# A helical minibinder against a BadM/Rrf2 family regulator

The binder covers a surface formed by an exposed loop, neighboring strands and the C-terminal region of a BadM/Rrf2 family transcriptional regulator from Neisseriales. The target sequence may represent a single domain. All structures and binding effects described here are computed, and none has been tested by experiment.

Target sequence: MQLTLFTDIALKAIMYLKQSSDLVTIDEIAGKFNVPRNHLIKVLNFMVHQKWIGSVRGRNGGLFYNLSSDSLKLGQTIMILENREELLDCDACILHSNCDLRGMLRGAVNAFYDYLDQYTLNDLNGQRTRAFINLLIKE

Starting 79-residue binder: GPLSPAELRRLARRLRRARRRFERPYRRNQRAYRDALRRLARDGDENDRNLAAFLAHKLRNVKEDIAIVRRLEAIVAAQ

Computed backbone of the complex, before any changes:
């Protein structure tokens, strides 16, 4: 199973914002991720709406990670992100008339999310010591 | 192997640069934190509560990082 570009950008943004010591502008993220700004804005606005991240308007504004998001389960987070681009699209699914196979595949997708729910967004956080070492040494 | 005097000077410069990279945003973020707390007290906005929590967390981490770098600077200076 392959995650969408939307989900990939969202997870990268979470990890980047969790490690940042400052508010982060959309232009900074667009530069780091090498993605079109308009696409990035759609992903970030969705995340703000979910309250996973926050925003501050103005010249010194930007985006920040909401610390309460550390308790979010990883599988549930990915499932929310993927529901905008359905993993199993019933309208386009060639398996439409085969309820047994469709049921098996849906069960496998659910098991994937259930497995990931043993992790939280807190688990996407690096150690402080590694962040410090990285600032001193470009390995 | 022991570091040469030139290597020690280079390491000291890197440590000072790293510390200054933390200190400038630290002072800016202290002001932003106080501003967020004032808005939170005035308006009770959830976004300001989340921002204040974020800034408080980052200020603690940066303060600890600055302390670590200062300790390393002292060790290098004693060589």
């Amino acid at each position: 199973m392959q995650l969408t570009l939307f989900t990939d950008i969202a997870l990268k943004a979470i990890m980047y914002l969790k490690q940042s010591s400052d508010l982060v502008t959309i232009d900074e993220i667009a530069g780091k991720f090498n993605v079109p700004r308009n696409h990035l804005i759609k992903v970030l606005n969705f995340m703000v709406h979910q309250k996973w991240i926050g925003s501050v308007r103005g010249r010194n504004g930007g985006l920040f990670y909401n610390l309460s998001s550390d308790s979010l389960k990883l599988g549930q987070t990915i499932m929310i992100l993927e529901n905008r681009e359905e993993l199993l699209d019933c309208d386009a699914c060639i398996l439409h008339s085969n309820c047994d196979l469709r049921g098996m595949l849906r069960g496998a997708v659910n098991a994937f999310y259930d497995y990931l729910d043993q992790y939280t967004l807190n688990d996407l956080n690096g150690q402080r010591t590694r962040a410090f070492i990285n600032l001193l040494i470009k390995e | 192997g022991p570091l040469s005097p030139a290597e020690l000077r280079r390491l000291a410069r890197r440590l000072r640069r790293a510390r200054r990279r933390f200190e400038r945003p630290y002072r800016r973020n202290q002001r932003a934190y106080r501003d967020a707390l004032r808005r939170l007290a005035r308006d009770g906005d959830e976004n300001d509560r989340n921002l204040a929590a974020f800034l408080a967390h980052k200020l603690r981490n940066v303060k600890e990082d600055i302390a670590i770098v200062r300790r390393l600077e002292a060790i290098v200076a004693a060589q």

Initially, binder helix 1 meets the target loop at Ser21 and Asp22, while helix 2 runs from target Val56 and Phe64 past that loop to Arg128 and Phe132. Substitutions always refer to the binder. Each candidate is built on and compared with the current lead, the best design so far.

## Contacts near target Phe132 and the loop

Flag on Val69Ile: possibly no effect on predicted affinity. Valine packs against target Phe132, whereas the larger isoleucine holds no steady contact, and binder Asn47 leaves target Phe64. The starting design remains the lead.

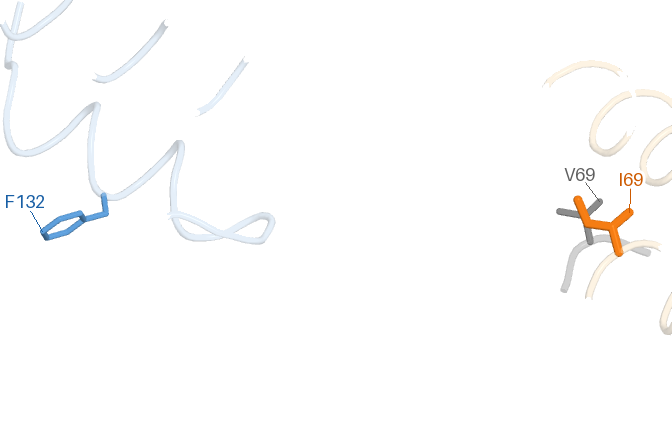
Val69Ile near target Phe132, with the old side chain gray, the new one orange and target residues blue. Throughout, dashed lines are the polar contacts of just the one model drawn; the text counts only contacts that most of the models share.

The Pro25Ala variant shows essentially unchanged predicted binding and is not kept. Proline only grazes target Asp22, and alanine has no lasting contact. Binder Asn29 loses its hydrogen bond to that aspartate, and Asn47 its packing on target Phe64, at little apparent cost.

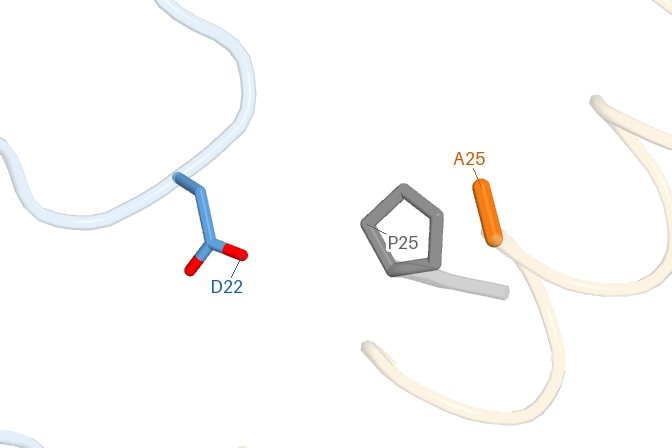
Pro25Ala beside target Asp22.

The Asn50His + Lys58Ala + Arg60Ala mutant looks like a step backward in the model and is dropped. In the lead, binder Asn50 rests on target Phe64 and Asn66, Lys58 hydrogen-bonds to the backbone of target Lys18 and Ser20, and binder Arg60 has no regular partner. The candidate has no reliable pose, so the cause is unresolved.

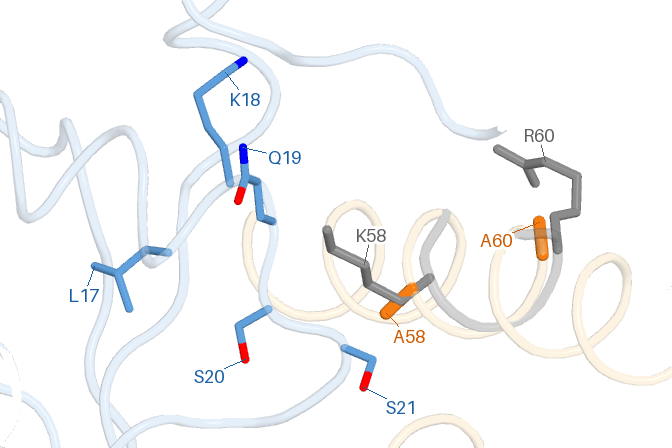
Lys58Ala and Arg60Ala, overlaid on the lead's pose, with target residues Leu17 to Ser21.

## The face around target Phe64

Flag on Ala32Arg + Asn50Tyr + Phe54Trp: a predicted affinity gain, making this the current lead. Where alanine had no partner, binder Arg32 forms a salt bridge with target Asp22, packs on Leu23 and hydrogen-bonds to the Asn60 backbone. Binder Tyr50 adds target Lys51 to the asparagine's contacts. Binder Trp54 extends the phenylalanine's reach from target Asp22 and Phe64 to Ser21, Leu23 and Tyr65. Larger rings plausibly cover this face better, although no single substitution can be credited.

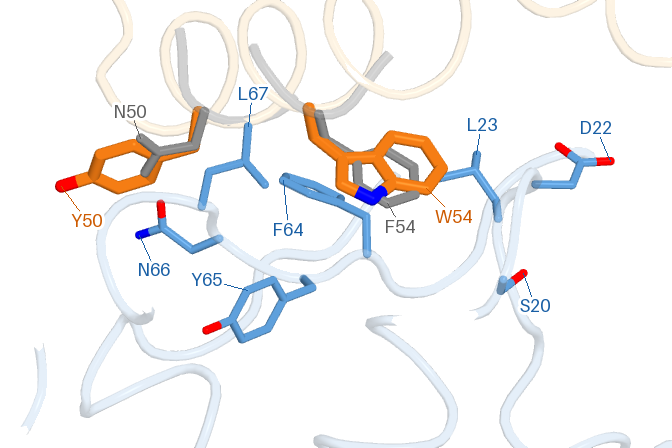
Phe54Trp and Asn50Tyr with target Ser20, Asp22, Leu23 and Phe64 to Leu67.

The Arg27Ala + Lys58Ala + Asn61Met variant shows much poorer predicted binding and is discarded. Binder Arg27 and Asn61 have no steady contacts in this lead, while alanine cannot reproduce the hydrogen bonds from Lys58 to the target loop. Without a dependable pose, that loss is not an established explanation.

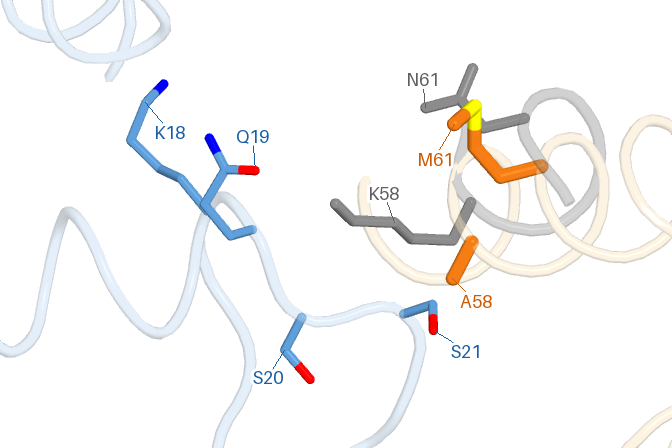
Lys58Ala and Asn61Met, overlaid on the lead's pose, with target Lys18 to Ser21.

The Pro25Leu + Asn29Asp + Leu51Ile mutant looks like a large step backward in predicted binding and is not retained. Its pose is uncertain. Binder Asn29 donates a hydrogen bond to the target Ser21 backbone, which aspartate cannot do, and the new charge could repel target Asp22. Branching at binder position 51 might also disturb packing on target Val56 and Phe64, while Pro25 has little contact to lose.

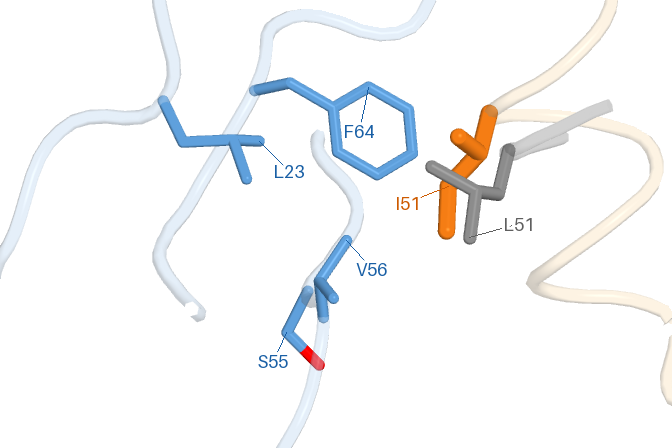
Leu51Ile with target Leu23, Ser55, Val56 and Phe64.

Flag on Arg32Ala + Tyr50Glu + Lys58Ile: probably neutral for predicted affinity, so the lead stands. Binder position 32 loses all its contacts, and Ile58 trades hydrogen bonds to the loop for packing on target Ser21. Binder Glu50 leaves target Lys51 but keeps Phe64 and Asn66, adding hydrogen bonds to Ser68 and the Leu67 backbone. Gains and losses may cancel.

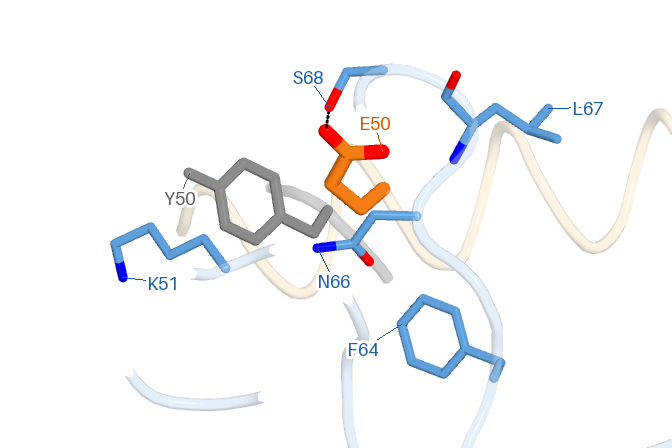
Tyr50Glu with target Lys51, Phe64, Asn66, Leu67 and Ser68.

## From the loop to target Arg128 and Phe132

The Phe22Leu + Lys58Ala + Asn61Met variant shows better predicted binding and becomes the lead. Binder Leu22 packs on target Phe132 and Met61 on target Arg128, where neither predecessor held a contact. Binder Ala58 sits against target Ser21, so the lysine's hydrogen bonds appear dispensable. The earlier candidate sharing Lys58Ala + Asn61Met carried Arg27Ala in place of Phe22Leu, which suggests that the pair's effect depends on its companions.

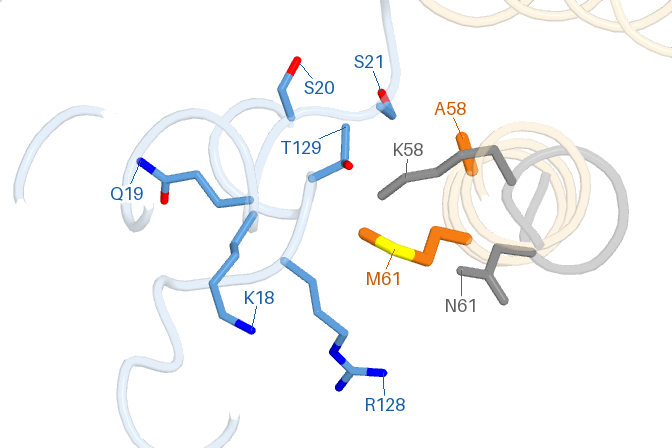
Lys58Ala and Asn61Met with target Lys18 to Ser21, Arg128 and Thr129.

## Along both binder helices

The Tyr50Glu + Leu51Lys + Asp65Gly mutant looks like a major setback in the model and is rejected. The pose shifts: binder Glu50 loses target Lys51 and Phe64, Leu22 leaves target Phe132, and Glu46 loses its salt bridge. Binder position 65 has no stable contact before or after. Since Tyr50Glu was tolerated earlier, likelier causes are a lysine charge against the nonpolar target Val56 and Phe64, or a glycine that loosens helix 2.

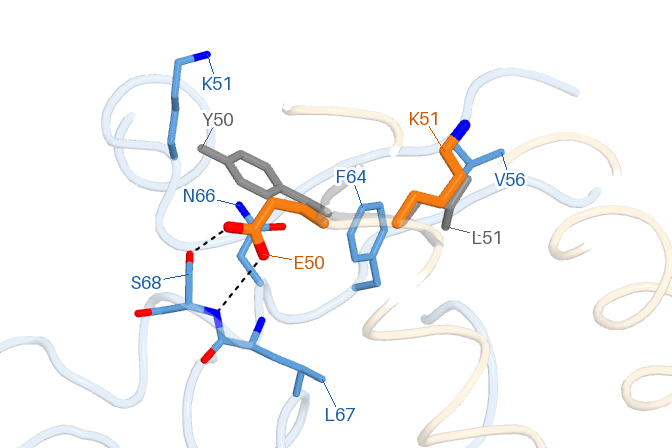
Tyr50Glu and Leu51Lys with target Lys51, Val56, Phe64 and Asn66 to Ser68.

Flag on Leu22Met + Glu46Met + His57Ala: a large predicted affinity loss, leaving the lead in place. Methionine cannot replace the salt bridge from binder Glu46 to target Lys51. The other substitutions alter residues that pack on target Phe132 and Leu67. No trustworthy pose is available to separate these effects.

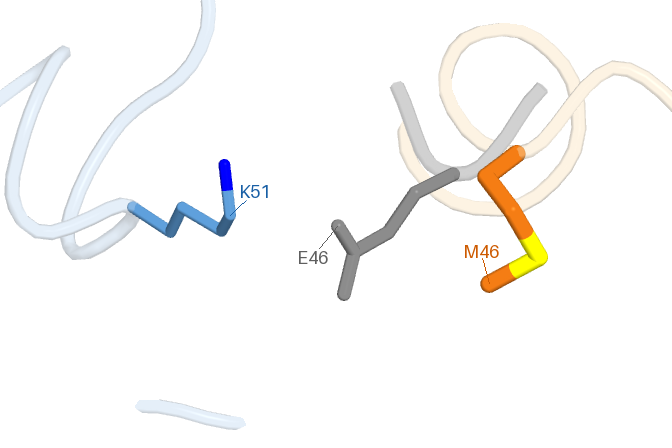
Glu46Met, overlaid on the lead's pose, beside target Lys51.

The Leu22Ile + Pro25Gly + Arg32Glu variant shows poorer predicted binding and is set aside. Binder Ile22 still meets target Phe132, but Gly25 loses the proline's packing on target Asp22, and Glu32 keeps none of the arginine's contacts. Because a candidate with alanine at position 32 was neutral, repulsion from Asp22 or glycine's flexibility may matter more than the missing salt bridge.

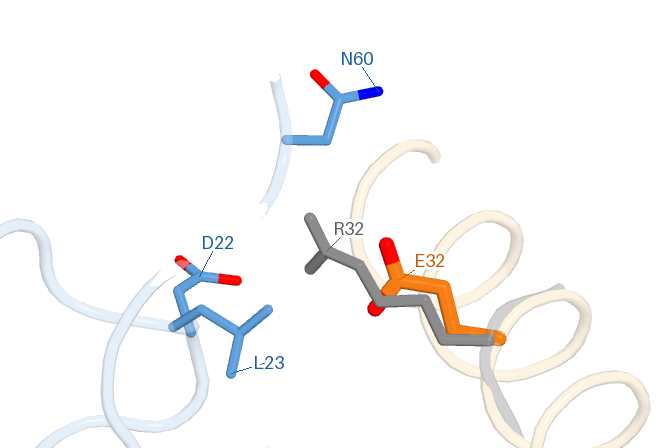
Arg32Glu with target Asp22, Leu23 and Asn60.

The His57Trp + Val62Ala + Asp65Trp mutant looks like a step backward in predicted binding and is not adopted. Binder Trp57 packs on target Leu67 as histidine did, Ala62 gives up a marginal contact with target Ser21, and Trp65 finds no partner. Binder Trp54 gains target Leu67, but Met61 loses target Arg128, so the extra bulk seems to bring little.

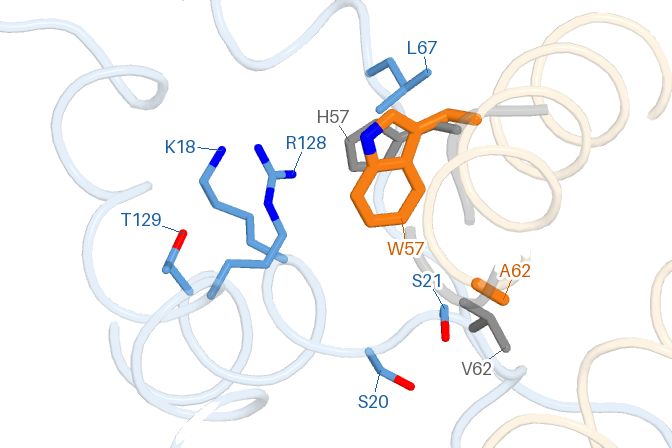
His57Trp and Val62Ala with target Lys18, Ser20, Ser21, Leu67, Arg128 and Thr129.

Flag on Leu22Trp + Arg32Lys + Met61Leu: a steep predicted drop in affinity, and the lead is unchanged. The candidate cannot be placed with confidence. Tryptophan may crowd target Phe132, lysine offers fewer hydrogen-bond donors than arginine near target Asp22 and Asn60, and leucine may fall short of target Arg128. All three explanations remain conjectures.

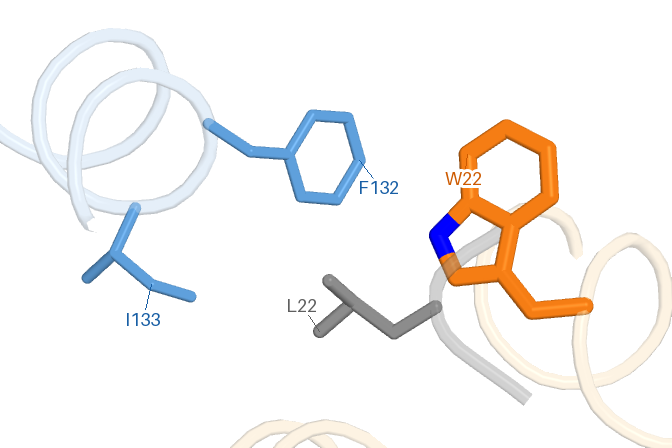
Leu22Trp, overlaid on the lead's pose, with target Phe132 and Ile133.

## Helix 1 and the contact with target Leu67

The Pro25Ala variant, built on the present lead, shows better predicted binding and is carried forward. Alanine gives up packing on target Asp22, yet binder Arg14 gains hydrogen bonds to the backbone of target Leu136 and Ile137, and Met61 gains target Ser21. Removing a proline may let helix 1 settle against the target's C-terminal helix. The same substitution was neutral in the starting design, so any such benefit seems to need the intervening changes.

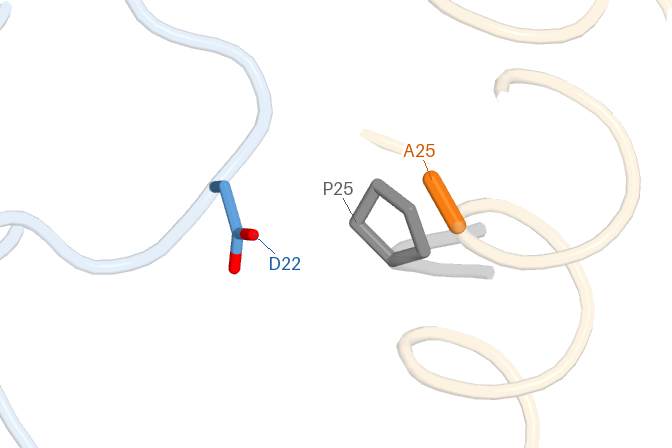
Pro25Ala near target Asp22.

The Arg27Ala + Ala56Thr + His57Gln mutant looks like an improvement in the model and takes the lead. Binder positions 27 and 56 have no persistent contacts before or after, and Gln57 preserves packing on target Leu67. The gains lie elsewhere: binder Arg14 packs on target Leu136, binder Arg21 on target Leu135, and binder Asp65 forms a salt bridge with target Arg130. Local contacts do not explain these changes.

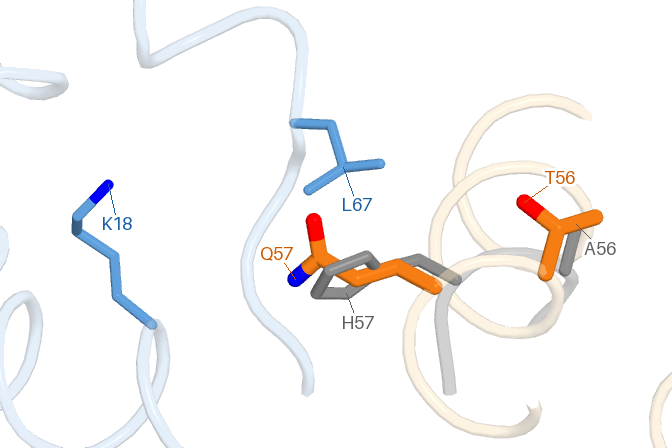
His57Gln and Ala56Thr with target Lys18 and Leu67.

Flag on Gln57Val: likely no change in predicted affinity, so glutamine stays. Both side chains pack on target Leu67, suggesting that this contact does not need a polar group.

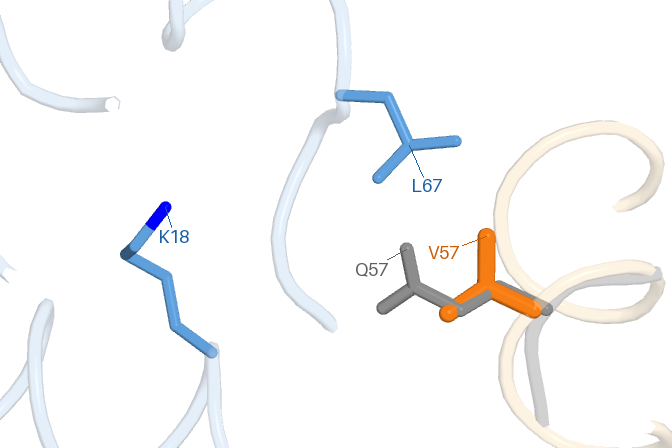
Gln57Val with target Lys18 and Leu67.

## Packing beside target Leu23 and Phe64

The Trp54Tyr variant shows much poorer predicted binding, and tryptophan is retained. Tyrosine hydrogen-bonds to the backbone of target Ser20 and Asp22 and still meets Phe64, but loses packing on target Ser21, Asp22, Leu23 and Tyr65. This isolated substitution suggests that the broad indole surface is worth more here than added hydrogen bonds.

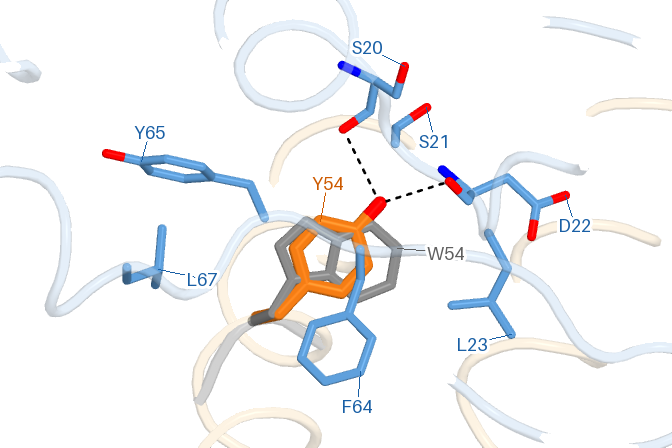
Trp54Tyr with target Ser20 to Leu23, Phe64, Tyr65 and Leu67.

The Leu51Phe mutant looks like an even trade in the model and is not kept. Phenylalanine maintains packing on target Val56 and Phe64 and also reaches Leu23, so the site appears to accept a larger hydrophobic group without rewarding it.

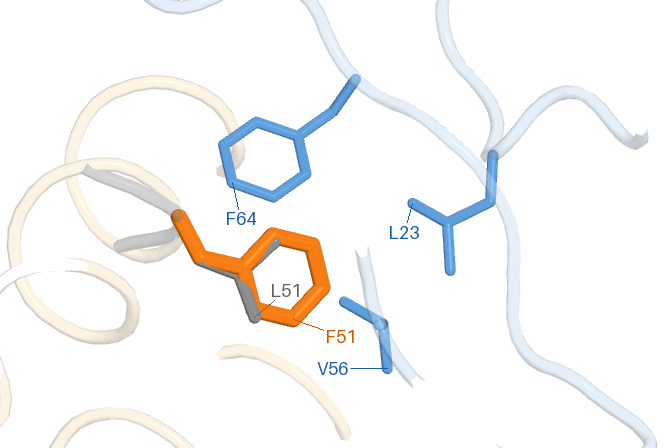
Leu51Phe with target Leu23, Val56 and Phe64.

## The resulting interface

The best design combines Phe22Leu + Pro25Ala + Arg27Ala + Ala32Arg + Asn50Tyr + Phe54Trp + Ala56Thr + His57Gln + Lys58Ala + Asn61Met. It is predicted to bind far better than the starting design, with a confidently modeled interface.

Final binder: GPLSPAELRRLARRLRRARRRLERAYARNQRRYRDALRRLARDGDENDRYLAAWLTQALRMVKEDIAIVRRLEAIVAAQ

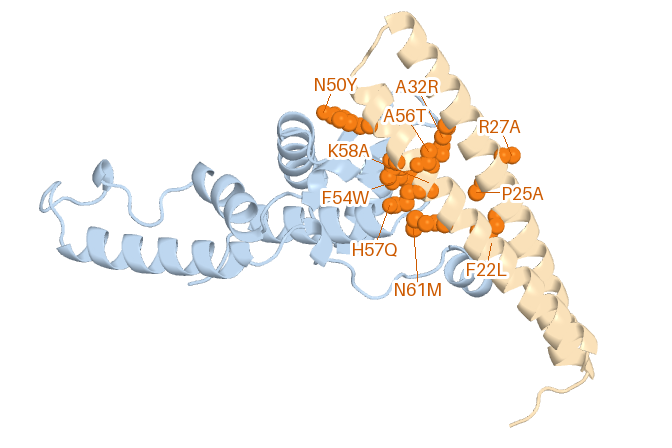
The final complex, with the target pale blue, the binder pale orange and side chains that differ from the start as orange spheres.

The predictions most clearly favor tryptophan at binder position 54, spanning the target loop and Phe64. Beside it, they favor leucine or phenylalanine at 51 against target Val56, with tyrosine at 50. Binder position 57 accepts glutamine or valine against target Leu67, and alanine suffices at 58 alongside Met61. Binder Leu22, Ile68, Val69 and Leu72 supply nonpolar packing on target Phe132, and a proline-free position 25 accompanies helix 1 contacts with target Leu135 and Leu136.

The favored design also matches charges: binder Arg28 and Arg32 meet target Asp22, Glu46 meets target Lys51, Asp65 meets target Arg128 and Arg130, and Arg17 and Arg21 meet target Glu139. The predictions argue against tyrosine at binder position 54. Less firmly, because these changes come in combinations, they disfavor acidic residues at 29 or 32, lysine at 51, removal of the charge at 46, tryptophan at 22 and glycine within either helix.